# Mutational analysis of a nanobody against a phage head closure protein

The chosen site on the phage head closure protein of Campylobacter ureolyticus poses a problem of mixed chemistry. Its strands present a few hydrophobic side chains among many acidic and basic ones, so a binder must cover nonpolar surface while accommodating charges of both signs. The effects described here rest on scoring predicted interfaces, and neither structures nor outcomes are confirmed by experiment.

Target sequence: MRVGKLRHRIEIYKFDEIFNEYGEAELKEVFVKKIWAFMDAIKGDEKYINDKQMSEVDYKFEIRFLKNLDESYFIKFKDKIFDIKSVINPYEKNERLLLNCTQRKRDYK

Starting nanobody: QVQLVESGGGLVQAGGSLRLSCAASGSLERYRIVGWYRQAPGKQRELVAAILPSGVIIYADSVKGRFTLSRDNAKNTVYLQMNSLKPEDTAVYYCNVYGDESYWGQGTQVTVSS

Co-folded model of the target and the binder:
Amino acid sequence: MRVGKLRHRIEIYKFDEIFNEYGEAELKEVFVKKIWAFMDAIKGDEKYINDKQMSEVDYKFEIRFLKNLDESYFIKFKDKIFDIKSVINPYEKNERLLLNCTQRKRDYK
Amino acid sequence: QVQLVESGGGLVQAGGSLRLSCAASGSLERYRIVGWYRQAPGKQRELVAAILPSGVIIYADSVKGRFTLSRDNAKNTVYLQMNSLKPEDTAVYYCNVYGDESYWGQGTQVTVSS
């Protein structure tokens, strides 16, 4: 039971090829949609798999099923960016998606 | 500011392979996107392949299955393995990093002969 989990509005973005005024392709961050999500911080629940260490700021988001959502998308919430590391469709039922995310560092150039 | 130096271009017969390298003067992990673009004569620059912040790699449809992007963070180097080359792959290939600003290398010529 997920009693006590907070529900938030999140924004889903993707990288898309956008052509500048000279016709040259550049990857840009493009808004896709705003959706409700359950959100969980996983610092206390992190596990090591194959000696891989998860970020201390990793989060899980649970949303309704969205067709074509994959790890090339990312999330914005409260001026923070979360990059999707995996998208899980439990039992392939197309009912909900579990998004395992890592918070993007603020000092990116 | 990062400096990017491409190498590995050249002349190759159709069906052949080349491996492009891009050496960076600083850490590539600081940039949101790292990848390769190309520009053929008389055409607009187009994306070839890029590593997204999630670590996912995207490819242009025209190169999927033939090109493989990888990187070595310890060497601050990104690679483009190009297999099954076709004449239409002939272009100048540019290494690119994207963050608050974009930085580009000077390019390396790839020429694929029939």
């Amino acid at each position: 039971m997920r009693v006590g989990k907070l529900r938030h509005r999140i924004e889903i973005y993707k990288f898309d090829e956008i052509f500048n005024e000279y016709g040259e392709a550049e990857l840009k961050e493009v808004f896709v949609k705003k959706i409700w999500a359950f959100m969980d911080a996983i610092k206390g629940d992190e596990k090591y798999i194959n000696d891989k260490q998860m970020s201390e700021v990793d989060y899980k988001f649970e949303i309704r099923f969205l067709k074509n959502l994959d790890e090339s998308y990312f999330i914005k919430f409260k001026d923070k960016i979360f990059d999707i590391k995996s998208v899980i469709n439990p039992y392939e039922k197309n009912e909900r998606l579990l998004l395992n995310c890592t918070q993007r560092k603020r000092d990116y150039k | 500011q990062v400096q990017l130096v491409e190498s590995g271009g050249g002349l190759v017969q159709a069906g052949g392979s080349l491996r492009l390298s891009c050496a960076a003067s600083g850490s590539l992990e600081r940039y949101r996107i790292v990848g390769w673009y190309r520009q053929a004569p008389g055409k607009q620059r187009e994306l070839v392949a890029a590593i997204l912040p999630s670590g996912v790699i995207i490819y242009a449809d025209s190169v999927k299955g033939r090109f493989t992007l990888s990187r070595d963070n310890a060497k601050n180097t990104v690679y483009l393995q190009m297999n099954s080359l076709k004449p239409e792959d002939t272009a100048v290939y540019y290494c690119n990093v994207y963050g608050d600003e974009s930085y580009w290398g000077q390019g390396t010529q790839v020429t694929v002969s029939s």

Numbering runs sequentially along each chain and follows no antibody scheme. All mutations are in the nanobody. Each step is made on, and compared with, the best design so far, called the reference.

## Step 1: I33Y

I33Y, in CDR1, is expected to help greatly. Isoleucine packs against target F15 and L27; tyrosine keeps both contacts and adds a hydrogen bond to the L27 backbone. A ring with a polar tip plausibly suits a hydrophobic patch bordered by exposed backbone. Elsewhere, binder Y98 gains packing on target K28, and binder R30 moves away from the like charge of target K109. This design becomes the reference.

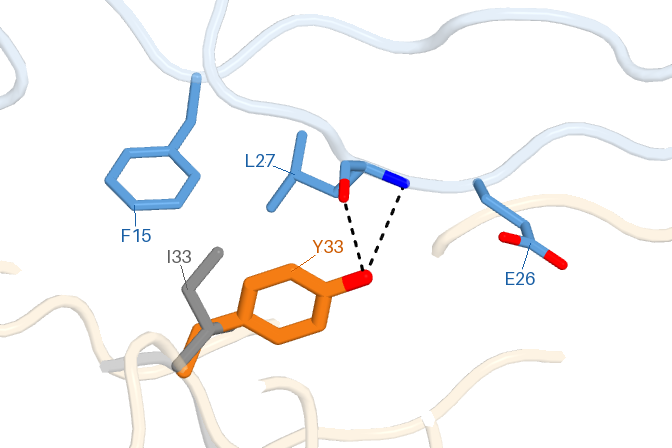
I33Y near target F15, E26 and L27, with the old side chain gray, the new one orange and target residues blue. In every panel, a dashed line is a polar contact in that particular model; the text follows the consensus of the predictions, so the two can differ.

## Step 2: R30W

The CDR1 mutation R30W is inferior by the score. Arginine forms a salt bridge with target D107 and packs against D107 and Y108. Tryptophan packs on target K109 instead, keeping only the backbone hydrogen bond to that residue. Loss of the charge pair is a likely cost, and the reference stands.

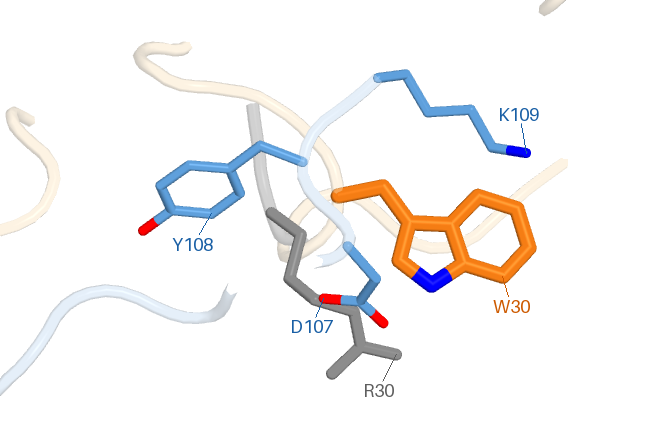
R30W beside target D107, Y108 and K109.

## Step 3: R30I, Y33V, S54N and D100E

Together, R30I, Y33V, S54N and D100E are expected to hurt. Binder I30 and E100 only graze target D107, giving up the salt bridge and the packing on target K109, respectively. V33 retains target F15 but loses L27, while N54 in CDR2 moves its hydrogen bond from the backbone of target E71 to that of I84. The cost cannot be assigned to any one mutation.

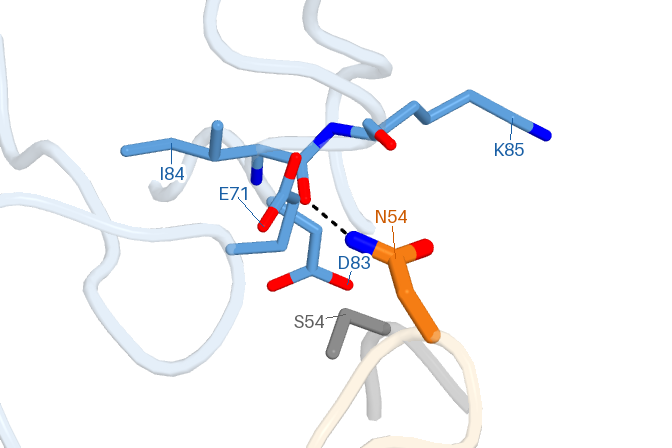
S54N among target E71, D83, I84 and K85.

## Step 4: L52I

By the score, L52I in CDR2 is inferior to the reference. Both isomers pack against target F15 and S72, but binder L47 and I58 lose contact with target L27. Branching closer to the backbone may alter how the neighboring side chains sit on this patch.

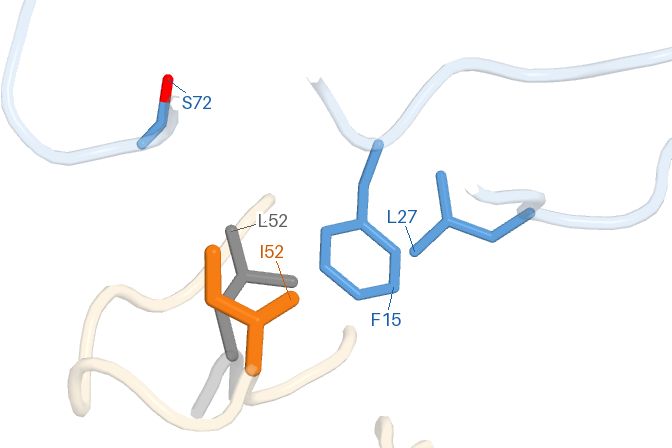
L52I with target F15, L27 and S72.

## Step 5: Y33W, P53W, S54D and D100Q

Combining Y33W, P53W, S54D and D100Q is expected to hurt severely. The prediction yields no reliable arrangement of the complex, so new contacts cannot be read. The replaced Y33 and P53 both lie against target F15, where two tryptophans might be too bulky, although this remains conjecture.

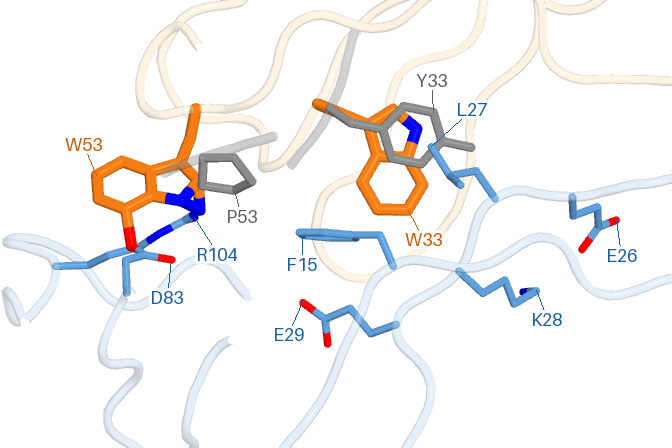
P53W and Y33W with target F15, E26, L27, K28, E29, D83 and R104.

## Step 6: Y98L

Y98L, in CDR3, proves far inferior by the score. Tyrosine packs against target K28, whereas leucine merely brushes L27. Binder I58 and D100 also lose their packing. An aromatic face can lie along the hydrocarbon part of a lysine, and the shorter leucine apparently cannot substitute.

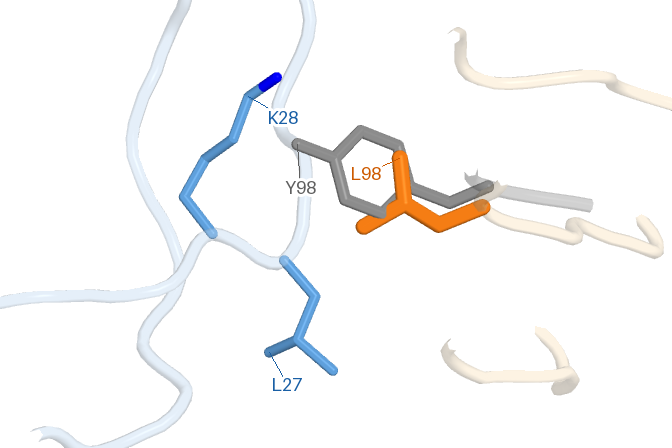
Y98L next to target L27 and K28.

## Step 7: R32S, Y33R, S54A and Y98K

The set R32S, Y33R, S54A and Y98K is expected to hurt badly. Binder R33 reproduces the tyrosine's contacts, but S32 trades a salt bridge with target E29 and a hydrogen bond to the K109 backbone for packing on Y108. Binder A54 rests on target D83 without the bond to E71. Binder K98 finds no lasting partner, perhaps repelled by target K28, and any of these losses could contribute.

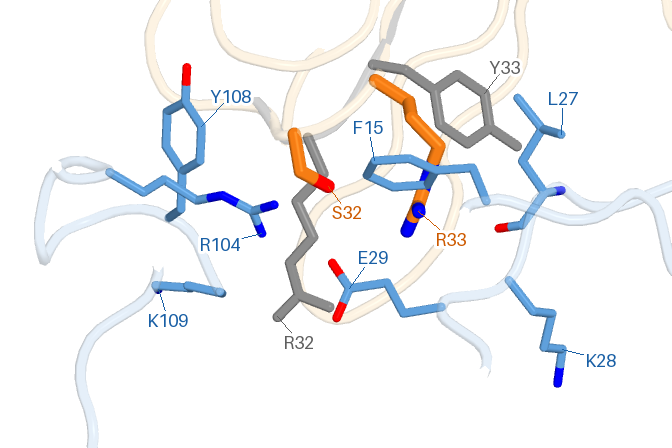
Y33R and R32S with target F15, L27, K28, E29, R104, Y108 and K109.

## Step 8: Y31F

Removing a CDR1 hydroxyl through Y31F is expected to hurt. Tyrosine packs on target K109, while phenylalanine makes only glancing contact with Y108. Binder R30 now approaches the like charge of K109, and binder Y98 leaves target K28. The hydroxyl has no identified hydrogen bond to the target, so its contribution may be indirect.

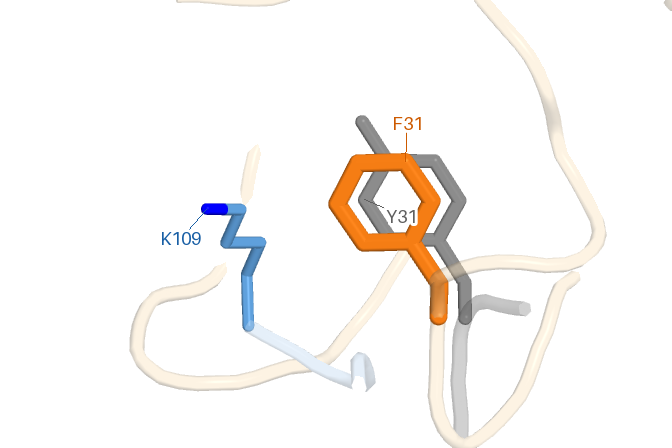
Y31F beside target K109.

## Step 9: R30L, R32F, Y33F and D100Y

With R30L, R32F, Y33F and D100Y, the design is far inferior by the score. The nanobody shifts, placing L30 on target K105, F32 on target F15, D83 and R104, and Y100 on target I81 and R104 to R106. Both arginine salt bridges disappear, and binder F33 touches target L27 without a hydrogen bond. The new packing seems insufficient to replace these polar interactions.

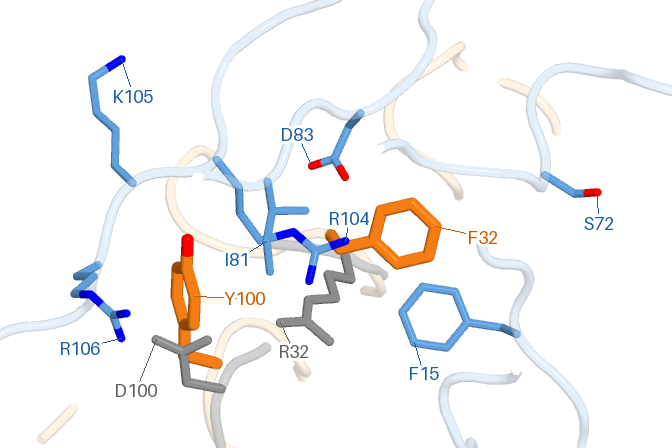
R32F and D100Y near target F15, S72, I81, D83, R104, K105 and R106, with the old binder laid onto the new pose.

## Step 10: Y33V, P53S, G99E and D100E

Y33V, P53S, G99E and D100E together leave the score essentially unchanged. Binder V33 again loses target L27, and S53 exchanges proline's packing on target F15, R104 and Y108 for hydrogen bonds to D83 and K85. In a shifted pose, both new CDR3 glutamates form salt bridges with target R106. These gains may offset the losses, but the reference is retained.

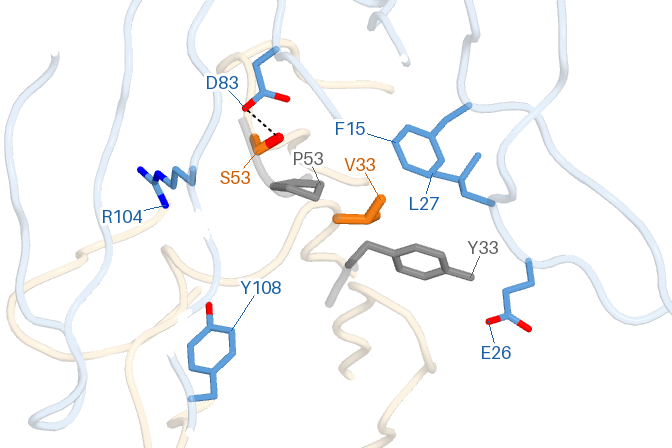
P53S and Y33V with target F15, E26, L27, D83, R104 and Y108.

## Step 11: Y31F, Y33R, P53K and D100S

The combination of Y31F, Y33R, P53K and D100S is expected to hurt greatly. All four original residues pack against the target, and the variant has no dependable modelled pose. Y31F is unfavorable alone, but the contacts cannot explain the larger decline here.

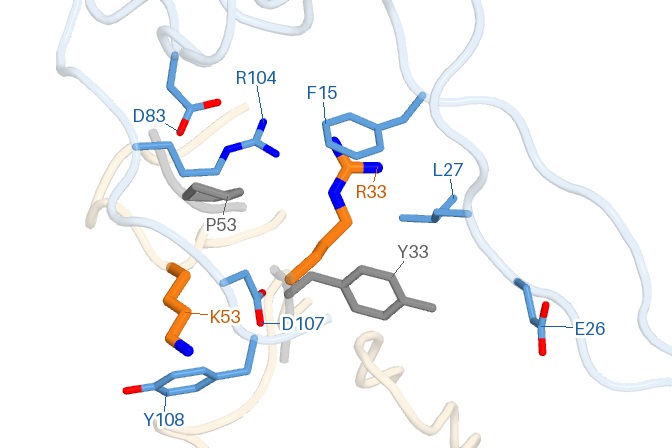
Y33R and P53K with target F15, E26, L27, D83, R104, D107 and Y108.

## Step 12: D100T

D100T gives a design inferior by the score. Threonine keeps the packing on target K109 and adds a backbone hydrogen bond to it. However, binder R30 moves close to that lysine's charge, and binder S54 loses its bond to target E71. Aspartate may help temper the positive charge in this region even without a salt bridge.

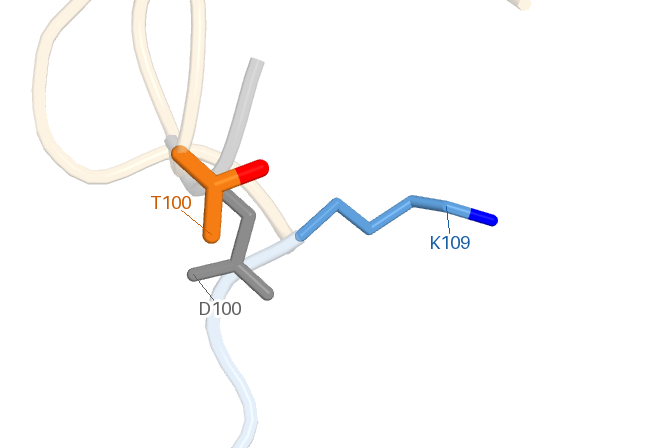
D100T against target K109.

## Step 13: Y98Q

Y98Q is expected to hurt. Glutamine leaves target K28 to pack on E26 and hydrogen-bond to the L27 backbone. Meanwhile, binder Y33 loses its own bond to that backbone, and binder R32 loses its salt bridge with target E29. The new polar contact thus appears to come at the expense of established ones.

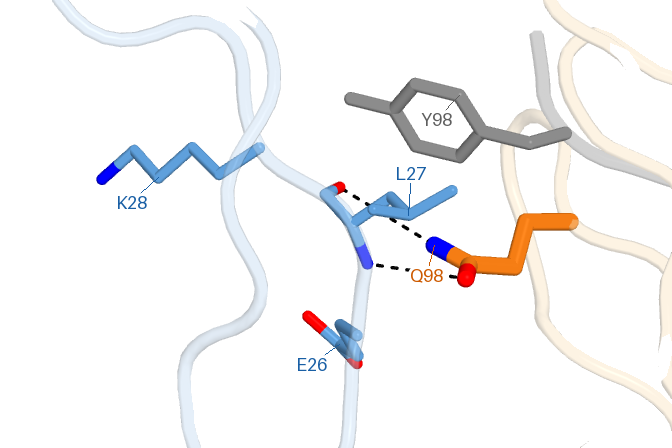
Y98Q with target E26, L27 and K28.

## Step 14: R30T, Y31R, Y98D and D100K

Taken together, R30T, Y31R, Y98D and D100K are far inferior by the score. Binder T30, R31 and K100 all hydrogen-bond to the backbone of target K109, yet the salt bridge to target D107 is gone and binder D98 has no persistent contact. Placing two new positive charges beside a lysine may add to the cost.

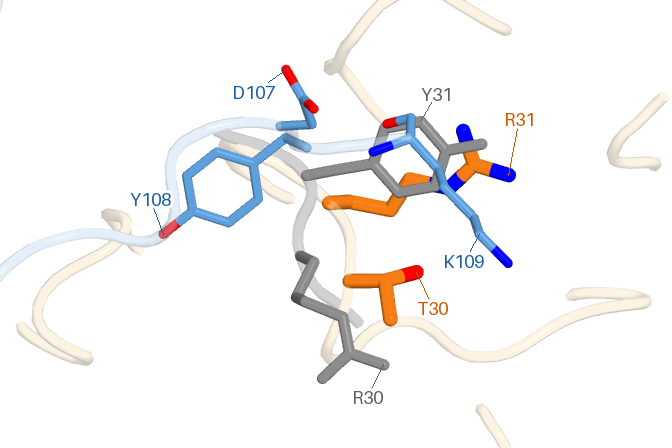
R30T and Y31R near target D107, Y108 and K109.

## Step 15: I58N

The CDR2 mutation I58N is expected to hurt. Isoleucine packs against target L27, which asparagine scarcely reaches. A short polar amide is probably a poor cover for leucine, and new backbone hydrogen bonds to target K85 and K109 do not appear to compensate.

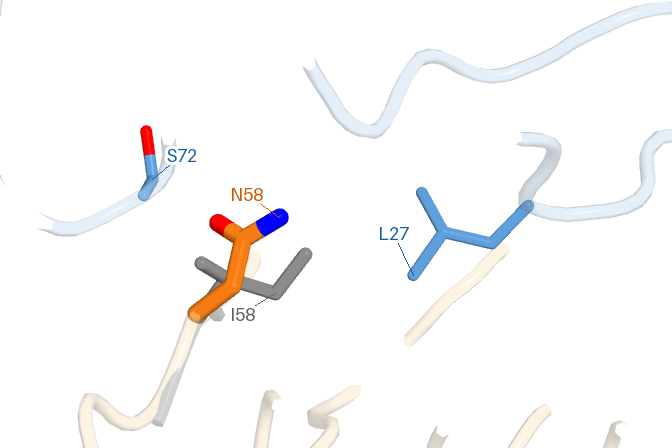
I58N near target L27 and S72.

## Step 16: S54T

S54T yields an inferior design by the score. Serine hydrogen-bonds to the backbone of target E71, whereas threonine packs on D83 and K85. Binder P53 also moves from target R104 toward D83. The added methyl group may keep the hydroxyl from taking up its former position.

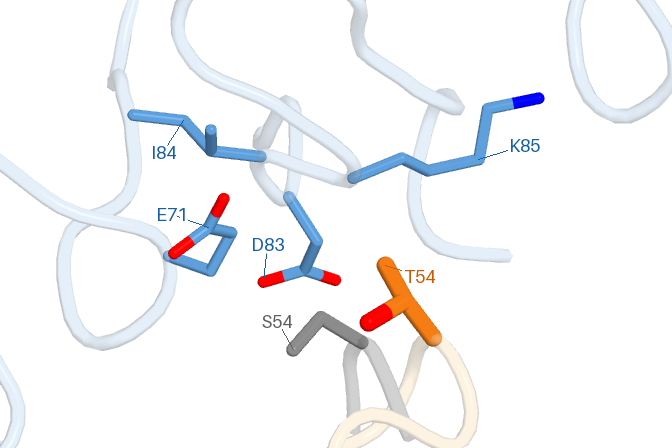
S54T among target E71, D83, I84 and K85.

## Step 17: R30M

R30M is expected to hurt. Like tryptophan in step 2, methionine keeps the backbone bond to target K109 and packs on it, but gives up target D107 and Y108. A long, flexible chain without charge seems unable to replace arginine in this pose.

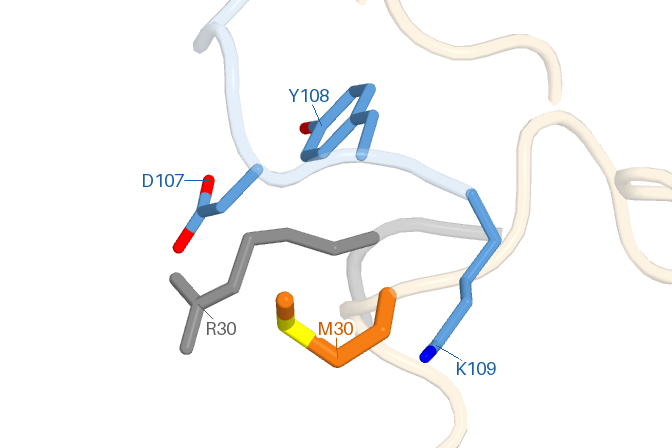
R30M beside target D107, Y108 and K109.

## Step 18: R30H, R32F, Y33F and S54D

The score places the variant with R30H, R32F, Y33F and S54D far below the reference. No trustworthy pose emerges. The mutations remove the side chains that form salt bridges with target D107 and E29 and hydrogen bonds with the backbones of L27 and E71, although their separate effects are unknown.

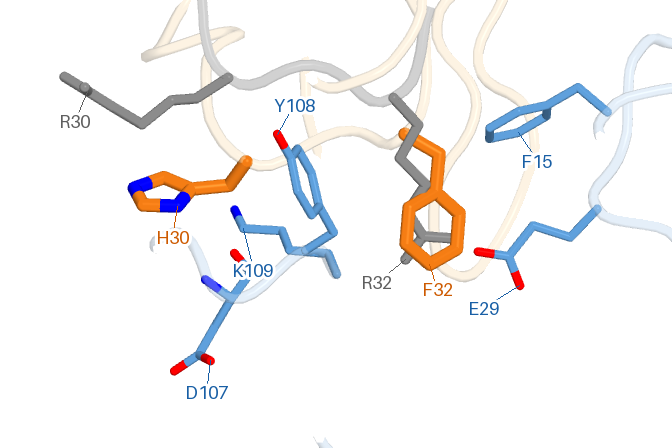
R32F and R30H with target F15, E29, D107, Y108 and K109.

## Step 19: G26T, R30W, P53R and G99Y

Jointly, G26T, R30W, P53R and G99Y are superior by the score. The pose shifts, and binder W30 packs on target M54 and R106. Binder R53 forms a salt bridge with target D83 while packing against R104 despite their like charge. Binder T26 makes no stable contact and Y99 only skims target I81. Binder R32 gains packing on target F74 and I81, while binder I58 and D100 lose theirs.

R30W hurts alone, so its effect probably depends on the pose, and no single mutation can be credited. This design becomes the reference.

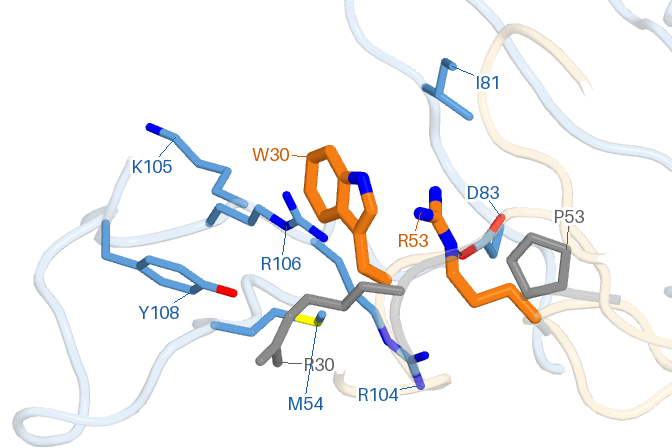
P53R and R30W with target M54, I81, D83, R104, K105, R106 and Y108.

## Resulting design

The step 19 design is the best overall, carrying G26T, R30W, I33Y, P53R and G99Y. It is far superior to the start by the score, and its interface is predicted with confidence.

Final nanobody: QVQLVESGGGLVQAGGSLRLSCAASTSLEWYRYVGWYRQAPGKQRELVAAILRSGVIIYADSVKGRFTLSRDNAKNTVYLQMNSLKPEDTAVYYCNVYYDESYWGQGTQVTVSS

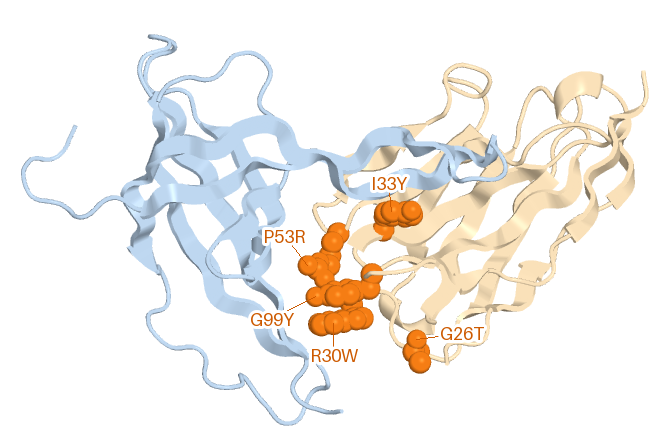
The final complex, with the target pale blue, the binder pale orange and side chains that differ from the start as orange spheres.

## What the predictions favor

The predictions favor covering target F15 and L27 while hydrogen-bonding to nearby backbone. Tyrosine at binder position 33 does both and is the only mutation shown to help alone. Around it, the preferred binder residues are tyrosine at 98 against target K28, leucine at 52 against target F15 and S72, and serine at 54 for the target E71 backbone. In the framework, which was not varied, binder Y37 bonds to the target L27 backbone, L47 packs on target E17 and L27, and R45 pairs with target E24.

Charged partners are favored around this patch, with binder R32 pairing with target E29 and, in the final pose, binder R53 with target D83. Position 30 depends on context: arginine suits the pose facing target D107, while tryptophan is accommodated against target M54 and R106 in the shifted one. In the earlier pose, binder Y31, I58 and D100 are also preferred to the single replacements tried.

The predictions argue against replacing the ring at binder position 98, adding a branch near the backbone at 52 or 54, and removing several polar anchors at once. An added contact is not enough when established ones are displaced to make it.